# Fitting a nanobody to a HicB antitoxin

A cysteine in a loop offers a small, sulfur-bearing surface to pack against, with acidic side chains and a proline close by. It belongs to our target, the type II toxin-antitoxin system HicB family antitoxin of Francisella noatunensis. Every structure and binding effect here is computed, and however plausible, none has been measured.

Target: MKFRYKLQKDTNDSFLVTFPDIPEACTVIEKLEDLNNEATDALISAFDFYIESNMEIPCYKGKSSDVIFLSTNIALKVLLHNEFISSNIKKVDVFLT

Starting nanobody: QVQLQESGGGLVQPGGSLRLSCAASGSVFGGNLMGWYRQTPGNQRELVATIFITGHRKYADSLKGRFTISRENAENTVYLQMNSLKPEDTAIYYCKYTELPRGGDPYDYWGQGTQVTVSS

Computed backbone of the complex, before any changes:
Amino acid sequence: MKFRYKLQKDTNDSFLVTFPDIPEACTVIEKLEDLNNEATDALISAFDFYIESNMEIPCYKGKSSDVIFLSTNIALKVLLHNEFISSNIKKVDVFLT
Amino acid sequence: QVQLQESGGGLVQPGGSLRLSCAASGSVFGGNLMGWYRQTPGNQRELVATIFITGHRKYADSLKGRFTISRENAENTVYLQMNSLKPEDTAIYYCKYTELPRGGDPYDYWGQGTQVTVSS
Repeated sequence: MKFRYKLQKDTNDSFLVTFPDIPEACTVIEKLEDLNNEATDALISAFDFYIESNMEIPCYKGKSSDVIFLSTNIALKVLLHNEFISSNIKKVDVFLT
Repeated sequence: QVQLQESGGGLVQPGGSLRLSCAASGSVFGGNLMGWYRQTPGNQRELVATIFITGHRKYADSLKGRFTISRENAENTVYLQMNSLKPEDTAIYYCKYTELPRGGDPYDYWGQGTQVTVSS
């Protein structure tokens, strides 16, 4: 499970990290060596927002090389949440048709 | 179009405190991050603090422990509490609002700036 990111200059000494598919996940870093850890923290914070709001977490399946990979534990949490949301959406659609 | 309204700057003695406010208004569509930057004459703007819609916060490494950023998402308002102020904190403080559209590029809006002066 992966999420594409963009990195752009914020100041001379900082960079803005954004995720086009999940705009709630963003952060600022002062060192490029911090990218993976800080971007992962930003994703986790956004996932909590999606989970509490009962929203499906948008995952990226394209071929960009600029991606953050989730650990197995976090990826499992996201997959289980999205499966729960998908199952509830399908039940609602059946009742409304 | 987003408009930013900053307030709370002024003159303070060393060791004092100030609280800056910035309210975003206009065509605000669930802004995703707000922050504070500062600038002294002849230098580029530098990061002070950023806060995200999720409540996640980032501070410049040099400013840890003295400044606190907070946010009211329903009001699109950000605050900067500045404690233990030093003469080195004298600068124009700018509010930034960054729109983060889904599938699009970030877009920045800047305030006019508010002067903070720390002097004996």

Numbering is sequential along each chain, with no antibody scheme applied. At the start, the binder's Leu33, Phe52 and Leu100, one from each binding loop (CDR1 to CDR3), surround that cysteine, Cys26. Each step modifies the running best, initially this design.

## Step 1: F52W and G104R

What happens with a larger ring in CDR2 and an arginine in CDR3?

Prediction: The modelled interaction gets weaker, and the start stands. Binder Trp52 keeps phenylalanine's packing on target Cys26 and Thr27 and adds a hydrogen bond to the Cys26 backbone. However, neighbouring Ile53 leaves target Glu24, and Arg104 finds no lasting partner.

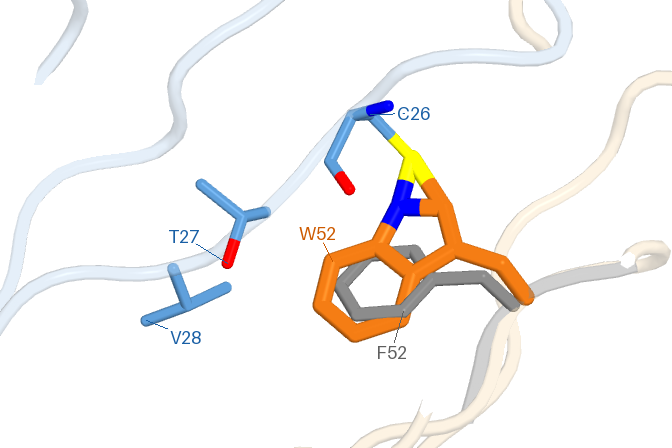
F52W beside target Cys26, Thr27 and Val28, with the old side chain gray, the new one orange and the target blue. Only one of the repeated predictions is pictured each time, with dashes for its possible hydrogen bonds; only those that persist from model to model count as bonds in the text.

## Step 2: L100M and R102L

How does CDR3 fare with these two nonpolar replacements?

Prediction: They weaken the modelled interaction and are dropped. Binder Met100 adds contact with target Leu16. Binder Arg102 lies against target Pro23, forms a salt bridge with Glu24, and hydrogen-bonds to Tyr50 and the Asp21 backbone. Leucine retains only the proline contact, which probably explains the decline.

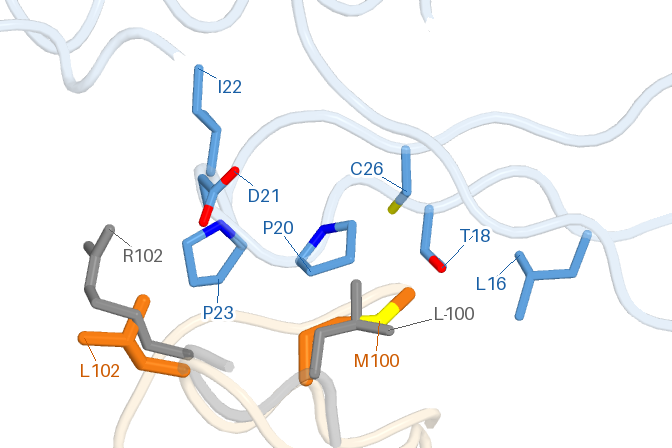
R102L and L100M near target Leu16, Asp21, Pro23 and Cys26.

## Step 3: T54V and D108E

Suppose a CDR2 hydroxyl becomes a methyl and a CDR3 acid lengthens: what follows?

Prediction: Modelled strength is about the same, so neither mutation stays. Binder Val54 adds target Phe49 to threonine's contacts with Glu24 and Ser45, while binder Glu108 approaches the similarly charged target Asp10. Packing and repulsion may cancel.

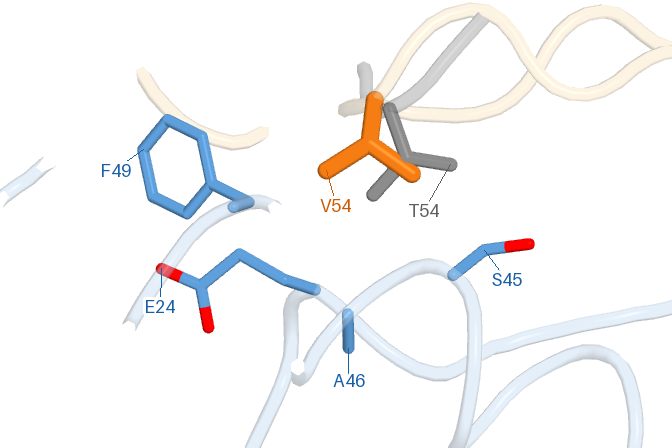
T54V among target Glu24, Ser45, Ala46 and Phe49.

## Step 4: K96A and G103L

What if CDR3 trades a lysine for alanine and a glycine for leucine?

Prediction: The modelled interaction gets far weaker, and the pair is discarded. Binder Lys96's salt bridge to target Asp10 disappears, as does Gly103's backbone hydrogen bond to target Pro20. In the binder framework, Tyr37 stops packing against target Asp10 and Thr11, and Gln44 releases Asn12. Either mutation could drive this wider loosening.

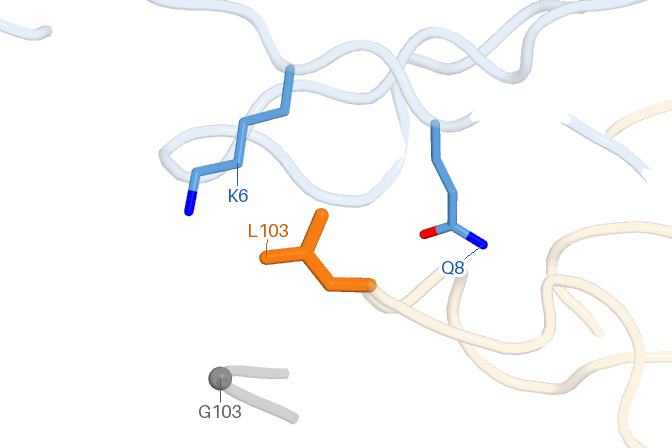
G103L near target Lys6 and Gln8, with the old binder laid onto the new pose.

## Step 5: N32D and L33S

Where do an added acid and a smaller side chain take CDR1?

Prediction: The modelled interaction gets stronger, making this the running best. Binder residue 32 has no stable target contact before or after, and Ser33 gives up leucine's packing on target Cys26. The contacts do not explain the gain.

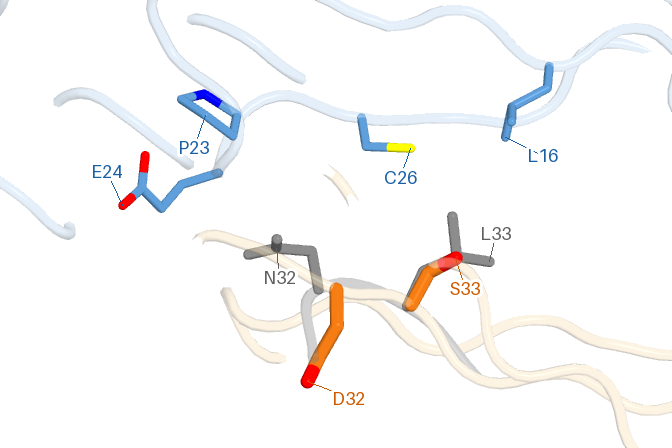
L33S and N32D near target Leu16, Pro23, Glu24 and Cys26.

## Step 6: F52R and R102F

What comes of exchanging CDR2's phenylalanine and CDR3's arginine?

Prediction: A far weaker modelled interaction results, and the running best stays. The swap removes the ring against target Cys26 and Thr27 along with the arginine linking target Asp21, Glu24 and Tyr50. The binder cannot be placed reliably, so its new contacts are unknown.

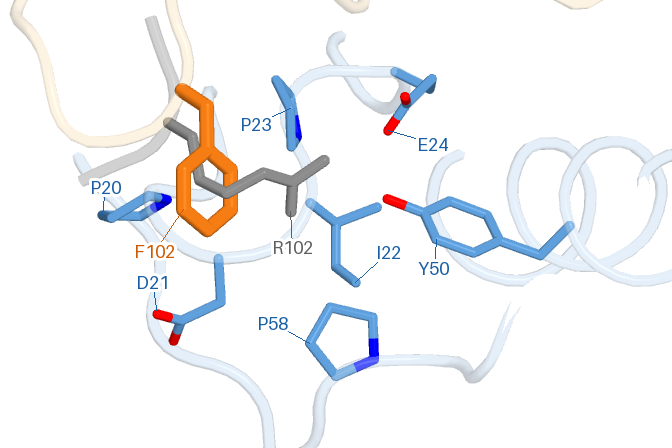
R102F with target Asp21, Pro23, Glu24 and Tyr50.

## Step 7: G31T and F52T

How about a threonine in each of CDR1 and CDR2?

Prediction: Together they strengthen the modelled interaction and join the running best. Binder Thr31 rests against target Pro23 and Glu24, where glycine only grazed the proline. Binder Thr52 keeps target Cys26 but loses Thr27.

Elsewhere, binder Ser33 reaches target Cys26 and framework Leu47 reaches Val28, while binder Thr54 trades Ser45 for Phe49 and Ile53 leaves Glu24. Removing the ring may let the surfaces settle differently, though neither mutation is tested alone.

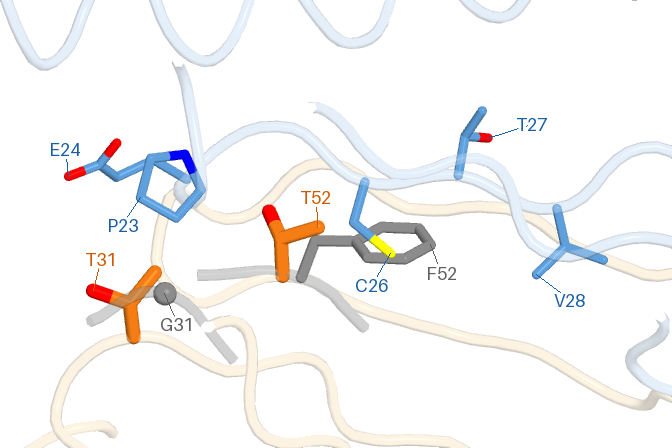
F52T and G31T beside target Pro23, Glu24, Cys26 and Thr27.

## Step 8: S33Y and P101L

What do a CDR1 tyrosine and a CDR3 leucine bring?

Prediction: The modelled interaction weakens, so both are dropped. Binder Tyr33 touches target Leu16 as well as Cys26, and Leu101, like proline, only skims target Pro20 and Pro23. Binder Arg102 loses its salt bridge to Glu24, perhaps because the rigid proline helps position it.

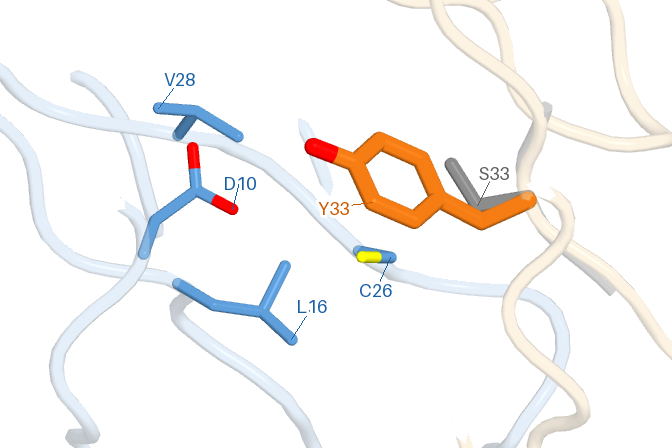
S33Y among target Asp10, Leu16, Cys26 and Val28.

## Step 9: T31I and H56Q

Which way do isoleucine in CDR1 and glutamine in CDR2 move things?

Prediction: They make the modelled interaction weaker and are not kept. Binder Ile31 preserves threonine's contacts. Binder His56 lies along target helix residues Asp41, Ala42 and Ser45, hydrogen-bonding to the serine; glutamine loses that bond and the Asp41 contact. The ring may fit this helix better, although binder Ser33 and Leu100 also lose packing.

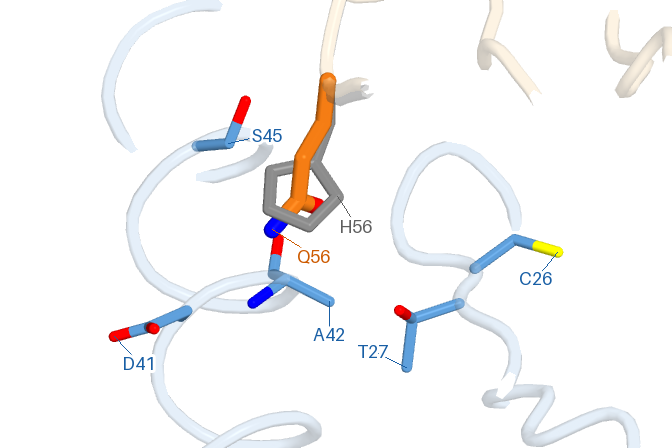
H56Q beside target Asp41, Ala42 and Ser45.

## Step 10: S33M and G103N

What if CDR1 gains methionine and CDR3 gains asparagine?

Prediction: The modelled interaction hardly changes, and the running best holds. Binder Met33 touches target Cys26, as serine does. Binder Asn103 keeps the backbone bond to target Pro20 and adds a hydrogen bond to Arg4. Framework Gln44 and Arg45 gain bonds to target Asn12 and Thr11, while binder Lys58 leaves Val28. Extra bonds need not raise predicted affinity.

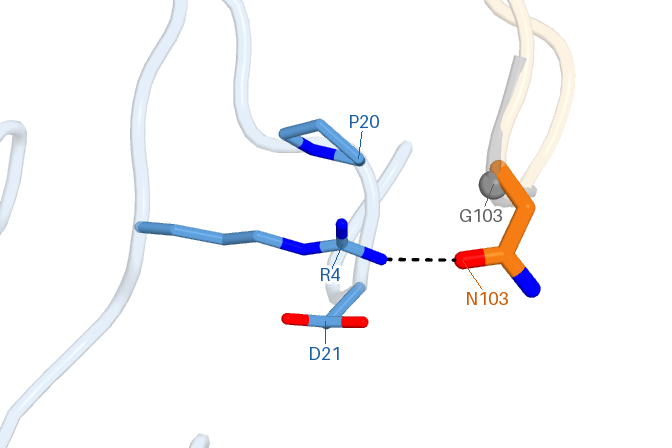
G103N beside target Arg4, Pro20 and Asp21.

## Step 11: G103N and D108E

And if that asparagine accompanies the longer CDR3 acid?

Prediction: Modelled strength again stays level, and neither is adopted. Binder Asn103 repeats its bond to target Arg4, but Glu108 sits near target Asp10 and Arg102 loses its bridge to target Glu24. These effects may offset one another.

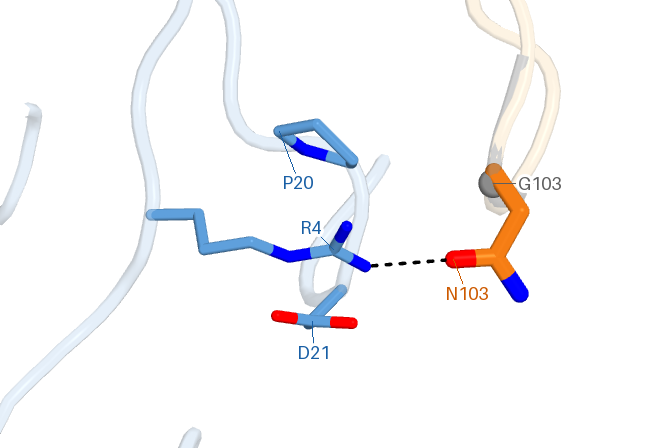
G103N with target Arg4, Pro20 and Asp21.

## Step 12: K96S and R102Y

How do two hydroxyl-bearing residues compare with two positive charges in CDR3?

Prediction: The modelled interaction becomes far weaker, so the charges stay. Binder Ser96 loses the link to target Asp10. Tyr102 lies against target Asp21 and Pro23 without arginine's hydrogen bonds or salt bridge. Neutral polar groups seem poor substitutes opposite these acids.

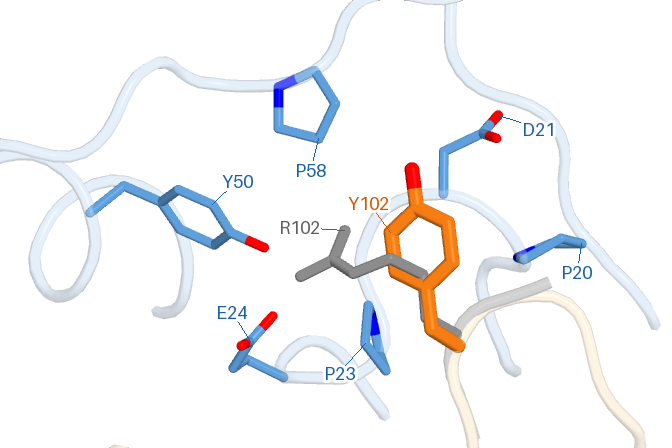
R102Y near target Asp21, Pro23, Glu24 and Tyr50.

## Step 13: R102A and D105G

What does trimming two oppositely charged CDR3 side chains do?

Prediction: It weakens the modelled interaction, leaving the running best unchanged. Binder Ala102 merely brushes target Pro20 and Pro23, Gly105 lacks aspartate's salt bridge to target Lys6, and Leu100 slips off Pro23. Net charge is preserved, which suggests that the local pairings matter.

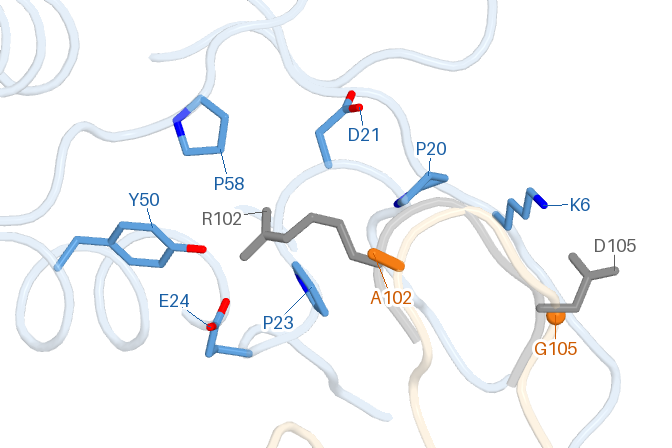
R102A and D105G near target Lys6, Pro23, Glu24 and Tyr50.

## Step 14: Y59L and T98I

What about branched hydrocarbon side chains in CDR2 and CDR3?

Prediction: Little changes in the modelled interaction, and neither is retained. Binder Ile98 turns a glancing contact with target Leu16 into packing, while Leu59 loses tyrosine's faint touch on target Glu30. That acid gains a salt bridge to binder Lys58 but loses packing with Asp61, possibly an even trade.

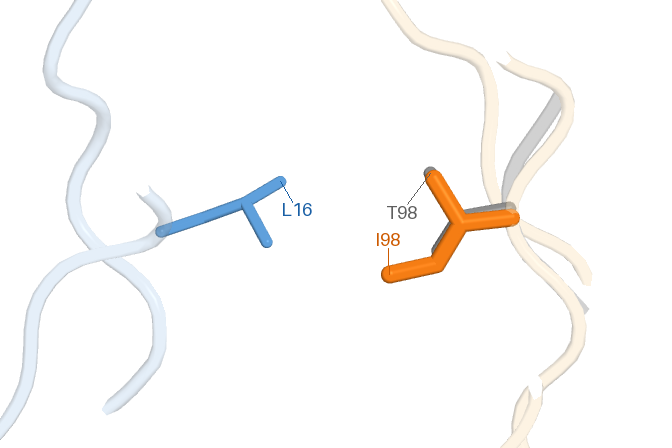
T98I beside target Leu16.

## Step 15: S33M and T54V

What happens when the CDR1 methionine and CDR2 valine come together?

Prediction: The modelled interaction grows stronger, and both enter the running best. Binder Val54 adds target Ser45 to threonine's contacts with Glu24 and Phe49, and its nonpolar surface plausibly suits the aromatic ring. Met33 keeps target Cys26, and the framework bonds to target Thr11 and Asn12 seen in step 10 reappear, suggesting that methionine encourages them.

Each mutation has already appeared in a neutral pair, so the gain may depend on their combination or on the surrounding sequence.

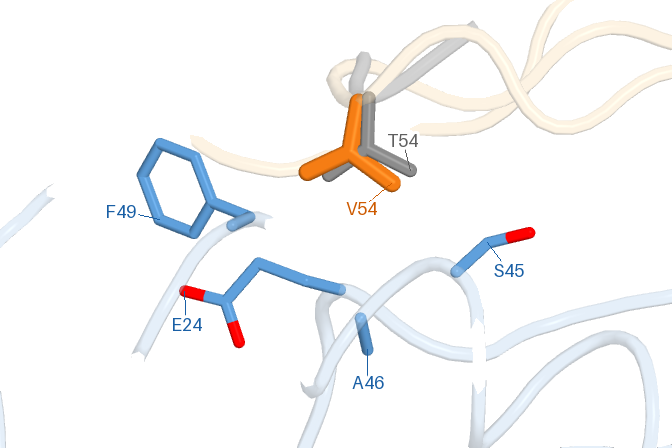
T54V against target Glu24, Ser45, Ala46 and Phe49.

## Step 16: V54L and R102K

How do conservative replacements in CDR2 and CDR3 fare?

Prediction: The modelled interaction gets weaker, and both are set aside. Binder Leu54 exchanges target Ser45 for Ala46, and framework Arg45 releases target Thr11. Lys102 keeps only the packing on target Pro23. Its single amine apparently cannot reproduce the bonds of arginine's broad guanidinium group.

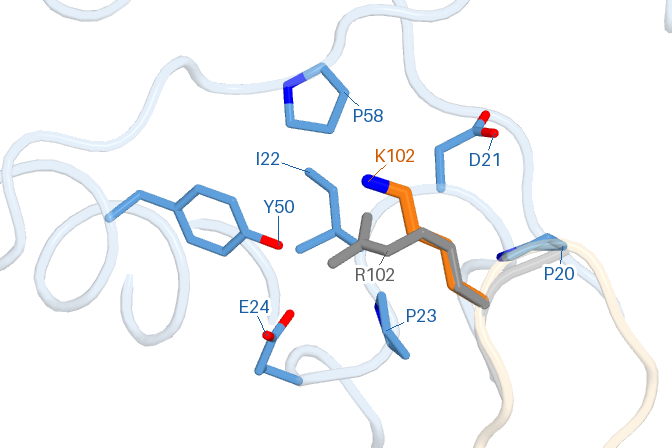
R102K near target Asp21, Pro23, Glu24 and Tyr50.

## Step 17: L100W and R102V

What if one CDR3 side chain grows while another shrinks?

Prediction: This pair weakens the modelled interaction and is not carried forward. Binder Trp100 keeps leucine's packing on target Pro23 and Cys26 and bonds to the Pro23 backbone, but Val102 loses all of arginine's polar links. Binder Gly103 also releases target Pro20, Pro106 leaves Thr18 and Thr31 leaves Glu24, hinting at a shifted loop.

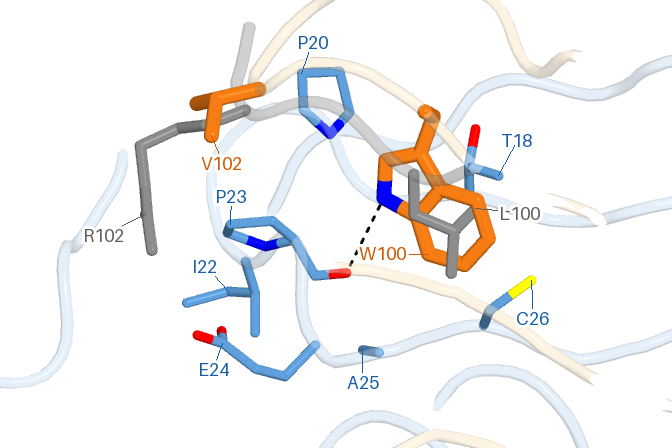
R102V and L100W among target Thr18, Pro20, Pro23, Glu24 and Cys26.

## The design carrying G31T, N32D, L33M, F52T and T54V

The overall best comes from step 15. Its modelled interaction is far stronger than the start's, and its interface is predicted with confidence.

Final nanobody: QVQLQESGGGLVQPGGSLRLSCAASGSVFGTDMMGWYRQTPGNQRELVATITIVGHRKYADSLKGRFTISRENAENTVYLQMNSLKPEDTAIYYCKYTELPRGGDPYDYWGQGTQVTVSS

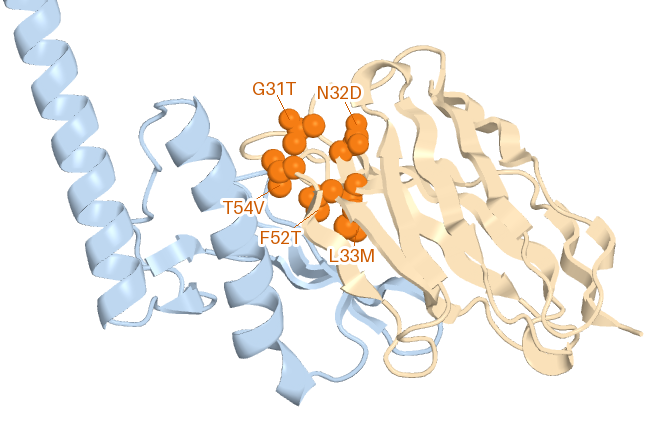
The whole final complex, with the target pale blue, the binder pale orange and side chains that differ from the start as orange spheres.

What, then, does this target want? The predictions favor precisely placed charges in CDR3: Arg102 among target Asp21, Glu24 and Tyr50, Lys96 opposite Asp10, and Asp105 opposite Lys6. Every design replacing one of them is predicted to bind more weakly, although each also carries a second mutation.

Around target Cys26 and Pro23, the predictions favor small or medium nonaromatic side chains: binder Thr31, Met33, Thr52 and Leu100. Along the target helix they favor compact, nonpolar Val54 and hydrogen-bonding His56, with Lys58 pairing with target Glu38. Framework Tyr37, Gln44 and Arg45 hold the target stretch from Asp10 to Asn12.

They argue against removing the Lys96 charge or replacing Arg102, even with lysine. More tentatively, they discourage large rings at binder positions 33, 52 and 100, where added contacts come only in pairs whose modelled interaction is weaker.